# Substitutions in a minibinder against an SCP2 domain-containing protein

Target, an SCP2 domain-containing protein or one domain of it: MATIEEIKNALNNWAKMLENPEIAEEFEGYNKTMQFIFPDINLNLQLVFKDKTAKVVDGFNDKAEMSLKVNSDLFMGISTGDIDPMEAFMNGELKPKGDLADLEKLEIFMDID

Starting binder, 73 residues: MTEEEKKEVLEEWIKILKKMIKFYKKIGLEKYAKETEKFLKLVEKNKDNFDYISPIVTLFIFIPMMILGVLNN

Backbone model:
Amino acid sequence: MATIEEIKNALNNWAKMLENPEIAEEFEGYNKTMQFIFPDINLNLQLVFKDKTAKVVDGFNDKAEMSLKVNSDLFMGISTGDIDPMEAFMNGELKPKGDLADLEKLEIFMDID
Amino acid sequence: MTEEEKKEVLEEWIKILKKMIKFYKKIGLEKYAKETEKFLKLVEKNKDNFDYISPIVTLFIFIPMMILGVLNN
């Protein structure tokens, strides 16, 4: 329960970043879904981008344009700095899917200023 | 979290980002190395504003990892 709540809080904090109009403007016309699949706890969450907003939605979406499949402990360990993400990558523990163009759009959050 | 603990976590994130830049350059992905360098600068610029930068880093450190995963598949 605490782990699920922590994951939802992290995704909600990310969704709230689009409340900044300068960030929201960059997402004009971007209508995509990134889903997160946590098989160890049977949890599916979606981060839905629509109309310059983002929101967290429960459940599986077989039409999501992007996905990340990762165990919950690994997701939180990387998020807290306890686990080296390069090790997780090299061990094949992160299973992303998506078109490169969709993922590259999200890099704008790494450059926002 | 204490202020010292926050600084230690930020330093670990900075080390991780530097490793990612080095790896991108090693495999010839200069575009992604440059984007990751820009993110590193954002993190360094906001070292004194942990509450602002922490959600950005904790959620979005995965984006470069997802890109690497897609490119290597």

The site is a hydrophobic surface lined by target Trp14, Leu68, Phe75, Leu103, Leu106 and Phe109, with acidic residues along its edges. Binder helix 3 lies across it, flanked by helices 1 and 2. All structures and binding outcomes here are computed predictions, and none comes from an assay.

Each candidate is made from the best design so far. Residues belong to the binder unless labelled as the target's.

## Helix 3 and the hydrophobic surface

The first candidate combines Leu59Tyr, Phe60Glu and Asn72Glu. Leu59 rests on target Trp14, Phe60 on target Trp14, Met17 and Phe109, and Asn72 on target Phe89. The predicted hold on the target is looser. No reliable pose emerges, but placing glutamate against nonpolar side chains is a plausible cost.

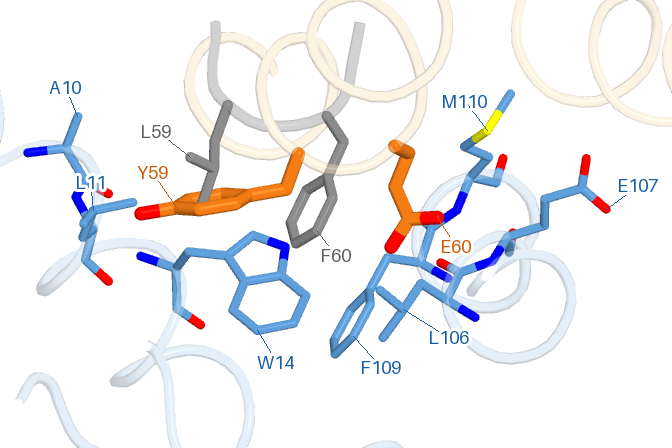
Leu59Tyr and Phe60Glu overlaid on the earlier pose near target Trp14 and Phe109, with old side chains gray, new ones orange and target residues blue. Only one of the repeated predictions is pictured each time, with dashes for its possible hydrogen bonds; the discussion ignores those that don't recur across predictions.

Leu59Ser and Phe62Arg replace the leucine on target Trp14 and a ring lying against target Leu68, Phe75 and Ile78. Against the starting design, the pair likely loses on binding. Its placement is uncertain, though both substitutions put polar groups where the surface probably favors hydrocarbon.

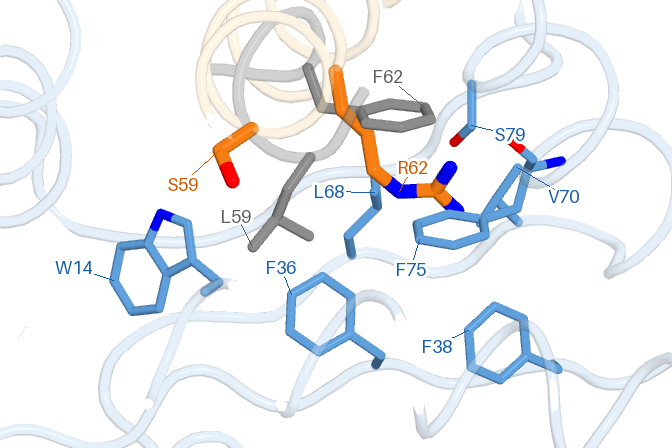
Leu59Ser and Phe62Arg overlaid on the earlier pose near target Trp14, Leu68 and Phe75.

Phe39Trp, in helix 2, accompanies Leu59Arg and Gly69Phe. Phe39 meets target Met110, Leu59 meets target Trp14, and Gly69 grazes target Phe89 and Pro96. The predicted binding outcome is a loss. Without a dependable pose, a buried charge cannot be distinguished from crowding by the larger rings.

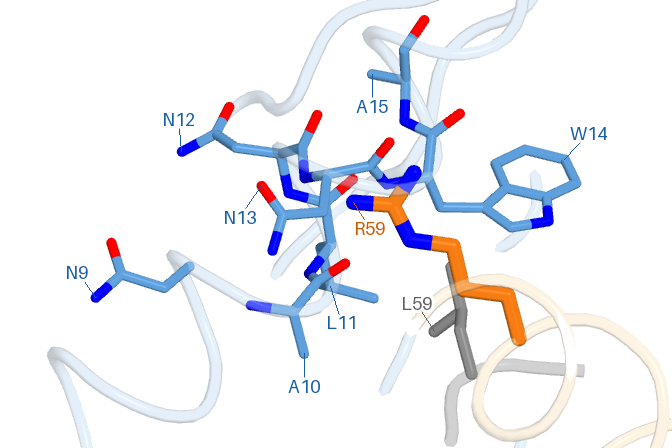
Leu59Arg overlaid on the earlier pose near target Asn13 and Trp14.

Ile67Leu alters a side chain touching target Leu100, Leu103 and Glu107. The modelled hold loosens, and the binder cannot be placed with confidence. Because the two residues are isomers, branching probably matters here as well as hydrophobicity.

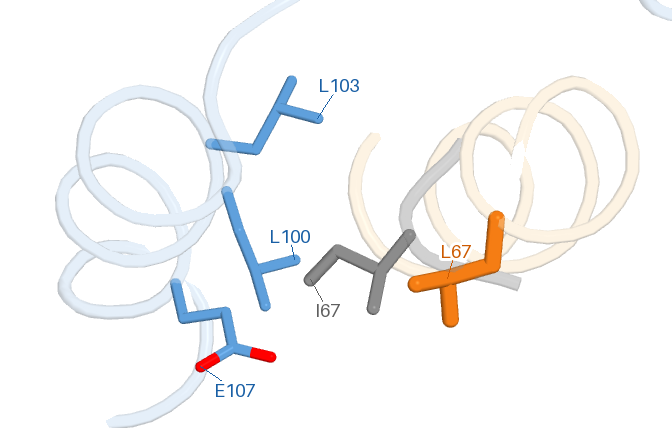
Ile67Leu overlaid on the earlier pose near target Leu100, Leu103 and Glu107.

Ile56Arg and Ile63Val replace isoleucines that contact target Met17 and Leu106, respectively. Against the starting design, this candidate likely wins on binding by a wide margin, and both substitutions are carried forward. Arg56 retains target Met17, while Val63 touches target Leu106, Glu107 and Met110. The pose shifts, bringing Val9 onto target Thr80, Glu12 onto target Gly81, and Tyr32 into a hydrogen bond with target Glu107. The smaller valine may let the binder settle differently, although neither substitution is tested alone.

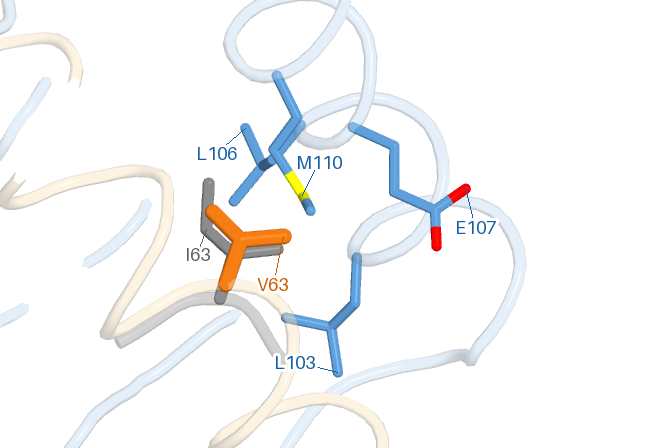
Ile63Val beside target Leu103, Leu106, Glu107 and Met110.

## Helix 3 and its flanking helices

Val9Lys and Trp13Tyr, in helix 1, come with Leu59Met. Val9 touches target Thr80, Trp13 hydrogen-bonds to the backbone of target Ser79, and Leu59 lies against target Trp14 and Phe109. Relative to the new best design so far, the computed outcome is a large loss. No trustworthy pose is available to show which substitution is responsible.

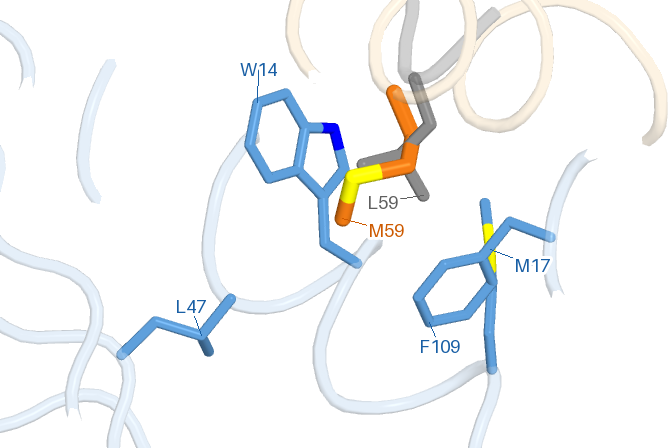
Leu59Met near target Trp14, Met17 and Phe109.

Leu42Phe changes a helix 2 contact with target Ile112, and Met65Arg changes a helix 3 contact with target Pro85, Phe89 and Leu94. The predicted hold is much looser. The geometry is unresolved, but arginine would probably pay heavily to shed its water in that nonpolar patch, and the bulkier Phe42 may contribute.

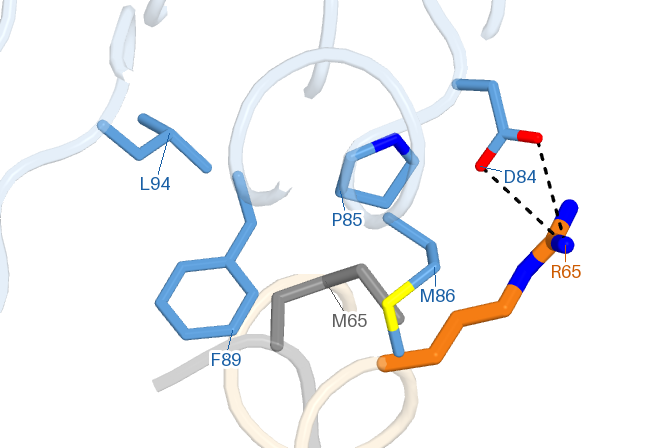
Met65Arg near target Pro85, Phe89 and Leu94.

Pro64His replaces a proline within helix 3 that touches target Met110. Against the best design so far, it likely wins on binding and is kept. His64 only brushes target Glu107. Elsewhere, Lys31 gains a salt bridge to target Glu104 and Tyr32 moves its hydrogen bond there, while Val9 and Phe39 leave target Thr80 and Ile112, respectively. Proline disrupts helical hydrogen bonding, so its removal may matter more than anything histidine touches.

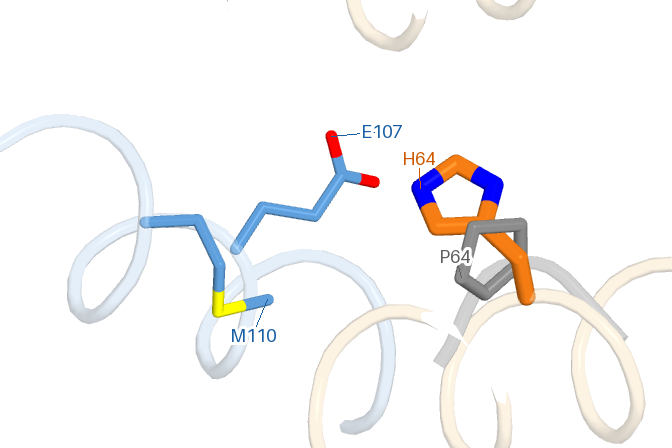
Pro64His beside target Glu107 and Met110.

Leu71Met, near the end of helix 3, alters a contact with target Leu100. The predicted outcome is a wash, and leucine stays. Methionine only skims that residue while Val70 gains contact with target Pro96, changes that may offset each other.

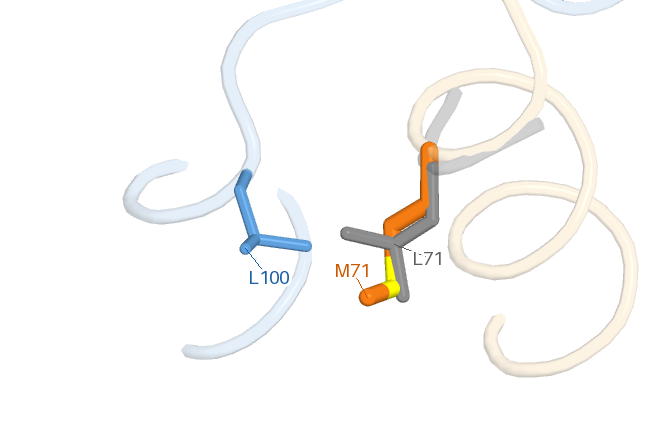
Leu71Met beside target Leu100.

Ile14Lys changes a helix 1 residue with no persistent target contact. The expected hold is neither tighter nor looser, and isoleucine stays. Lysine also finds no steady partner, which probably explains the indifference.

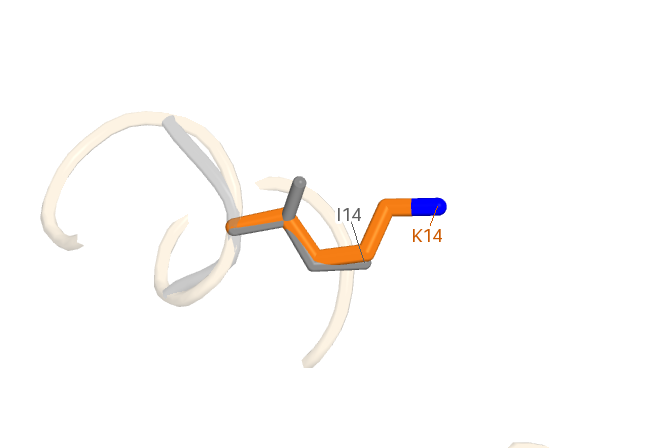
Ile14Lys, with no target residue close enough to draw.

## The acidic edges

Glu12Lys, Glu35Lys and Lys45Glu reverse charges on helices 1 and 2. Glu12 touches target Gly81, Glu35 sits near the like charges of target Glu107 and Asp111, and Lys45 forms a salt bridge with target Asp113. Against the best design so far, the set likely wins on binding, and all three are carried forward.

Lys12 now pairs with target Asp82 and Lys35 with target Glu107. Glu45 has no steady contact, and Lys38 loses its bridge to target Asp111. The new attractions and the relief of repulsion plausibly outweigh the lost bridges, though individual contributions are not separated.

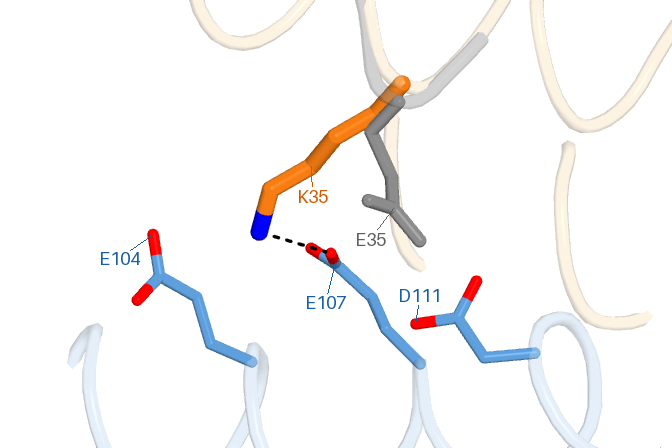
Glu35Lys near target Glu104, Glu107 and Asp111.

## The middle and ends of helix 3

Val63Trp and His64Arg replace a valine on target Leu106 and a histidine at the fringe of target Glu107. The computed binding outcome is a loss. Yet Trp63 reaches target Trp14, Met34, Phe36 and Leu106 and hydrogen-bonds to the backbone of target Leu103, while Arg64 bridges to target Glu107. These contacts do not explain the result. Crowding by tryptophan is possible, since Met66 and Leu68 lose touch with target Ser67 and Met86, respectively.

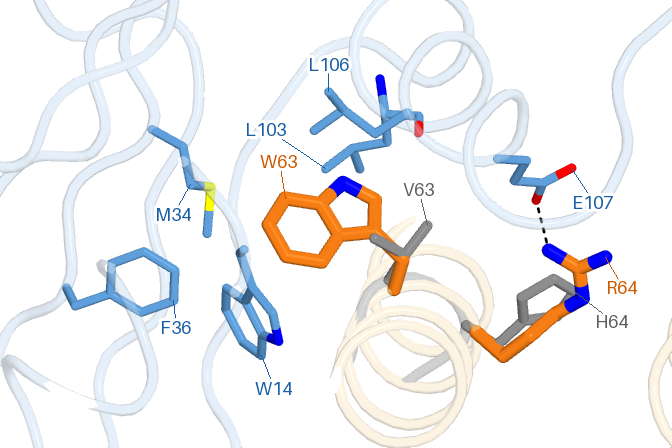
Val63Trp and His64Arg among target Trp14, Met34, Phe36, Leu106 and Glu107.

Leu59Ile, Val63Ala and His64Glu alter the same two positions along with the leucine on target Trp14 and Phe109. The modelled hold is about unchanged, and the set is not kept. Ile59 preserves both aromatic contacts and adds target Met17, and Ala63 still reaches target Leu106. Glu64 approaches the like charge of target Glu107, a cost perhaps balanced by the restored bridge from Lys38 to target Asp111.

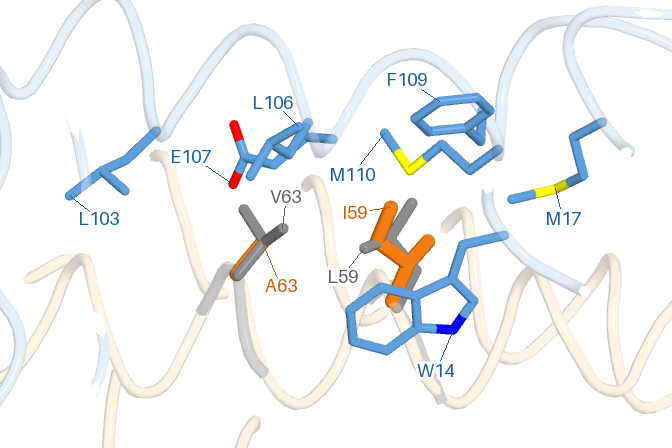
Leu59Ile and Val63Ala near target Trp14, Met17, Leu106 and Phe109.

Asn73Phe changes the terminal residue, which scarcely reaches target Pro96. It likely ties on binding with the best design so far and is not retained. Phe73 settles against target Phe89 as Asn72 leaves it, apparently trading one contact for another.

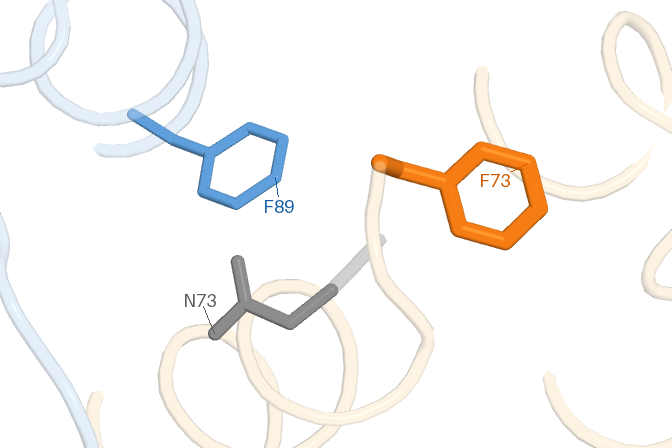
Asn73Phe beside target Phe89, with the old binder overlaid on the new pose.

Pro55Phe replaces a proline early in helix 3 that touches target Asn13 and Met17 and hydrogen-bonds through its backbone to target Trp14. The predicted outcome is a loss. Phe55 keeps the hydrogen bond and the contact with target Asn13 but gives up target Met17, suggesting that the compact proline fits better.

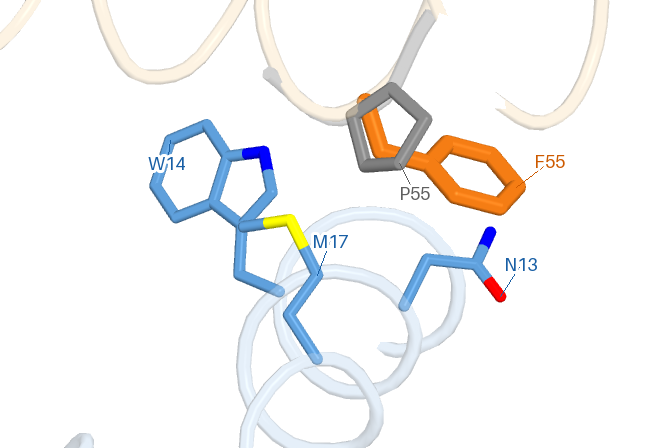
Pro55Phe near target Asn13, Trp14 and Met17.

## Around target Ser79 and Trp14

Lys12Arg and Trp13Tyr alter neighbors in helix 1. Lys12 touches target Gly81 and bridges to target Asp82, while Trp13 bonds to the backbone of target Ser79. The expected hold is neither tighter nor looser, so the pair is not kept. Arg12 maintains the bridge and adds a hydrogen bond to the backbone of target Thr80, and Tyr13 takes over the bond to target Ser79. Conserving the charge and the donor probably accounts for the tie.

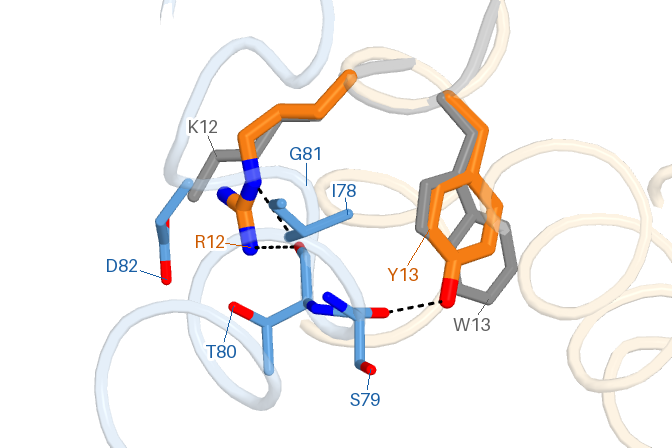
Lys12Arg and Trp13Tyr along target Ser79, Thr80, Gly81 and Asp82.

Phe62Val and Val70Leu come next. Phe62 lies among target Trp14, Leu68, Phe75 and Ile78, and Val70 lightly contacts target Pro96 to Gly98, Leu100 and Leu103. Against the best design so far, the pair likely loses on binding. Val62 retains only target Trp14, and firmer contacts from Leu70 probably cannot compensate for the vacated pocket.

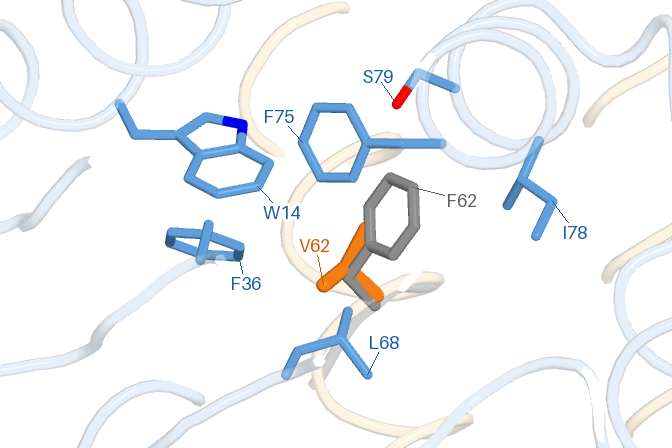
Phe62Val among target Trp14, Leu68, Phe75 and Ile78.

Pro55Met and Leu59Tyr replace the proline on target Asn13 and Met17 and the leucine on target Trp14 and Phe109. The computed binding outcome is a loss. Met55 keeps the packing but lacks the backbone hydrogen bond to target Trp14. Tyr59 extends to target Met17 and Met110 and bonds to the backbone of target Leu106. The missing bond or the added bulk may outweigh these new contacts.

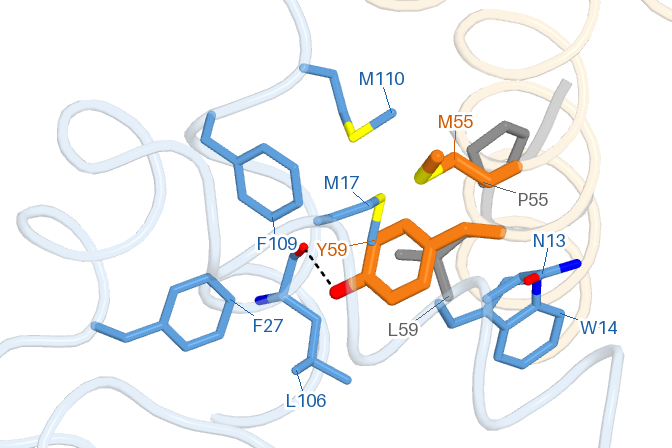
Pro55Met and Leu59Tyr near target Asn13, Trp14, Met17, Leu106 and Phe109.

Lys12Glu and Arg56Ile restore starting residues, alongside Thr58Ile. Lys12 pairs with target Asp82, Arg56 hydrogen-bonds to the backbone of target Phe109, and Thr58 hydrogen-bonds to target Trp14. The predicted hold is looser. All these polar interactions disappear, as does the bond from Trp13 to target Ser79. The isoleucines preserve the local packing, so the polar losses are the likely cause.

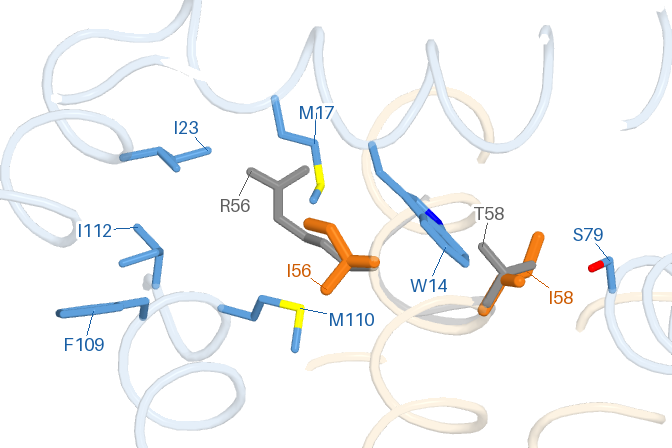
Arg56Ile and Thr58Ile near target Trp14, Met17, Ser79 and Phe109.

## The whole interface

The best design overall carries Glu12Lys, Glu35Lys, Lys45Glu, Ile56Arg, Ile63Val and Pro64His. Its predicted binding is far better than that of the start, and its interface is modelled with confidence.

Final sequence: MTEEEKKEVLEKWIKILKKMIKFYKKIGLEKYAKKTEKFLKLVEENKDNFDYISPRVTLFIFVHMMILGVLNN

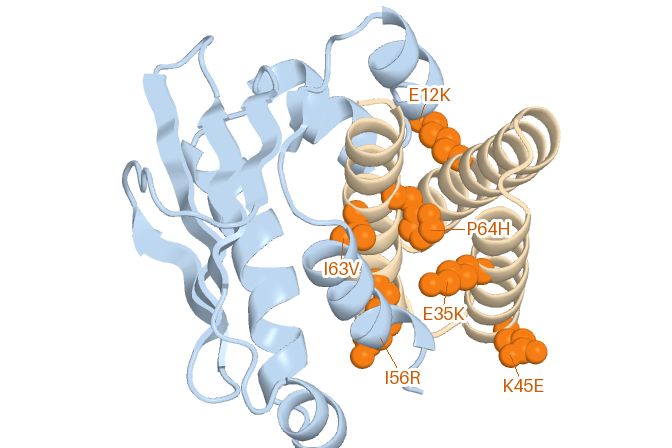
The final complex, with the target pale blue, the binder pale orange and side chains that differ from the start as orange spheres.

The predictions favor a closely fitted hydrophobic face on helix 3. It has an aromatic ring at 62, leucine or isoleucine at 59, a small nonpolar residue at 63 and isoleucine at 67, with Met65 against target Pro85 and Met66 against target Met34 and Leu103. Proline is favored at 55, early in the helix, but disfavored at 64, in its middle.

Around this face, they favor positive charges at 12 and 35, opposite target Asp82 and Glu107, and hydrogen-bonding side chains at 13, 56 and 58. The substitutions at 14, 71 and 73 make little predicted difference. Many of these preferences are inferred from grouped substitutions and remain tentative. With that limit, the predictions argue against charges at 59, 60, 62 or 65, a small side chain at 62, and large aromatic rings at 55, 59 or 63, even where a ring adds contacts.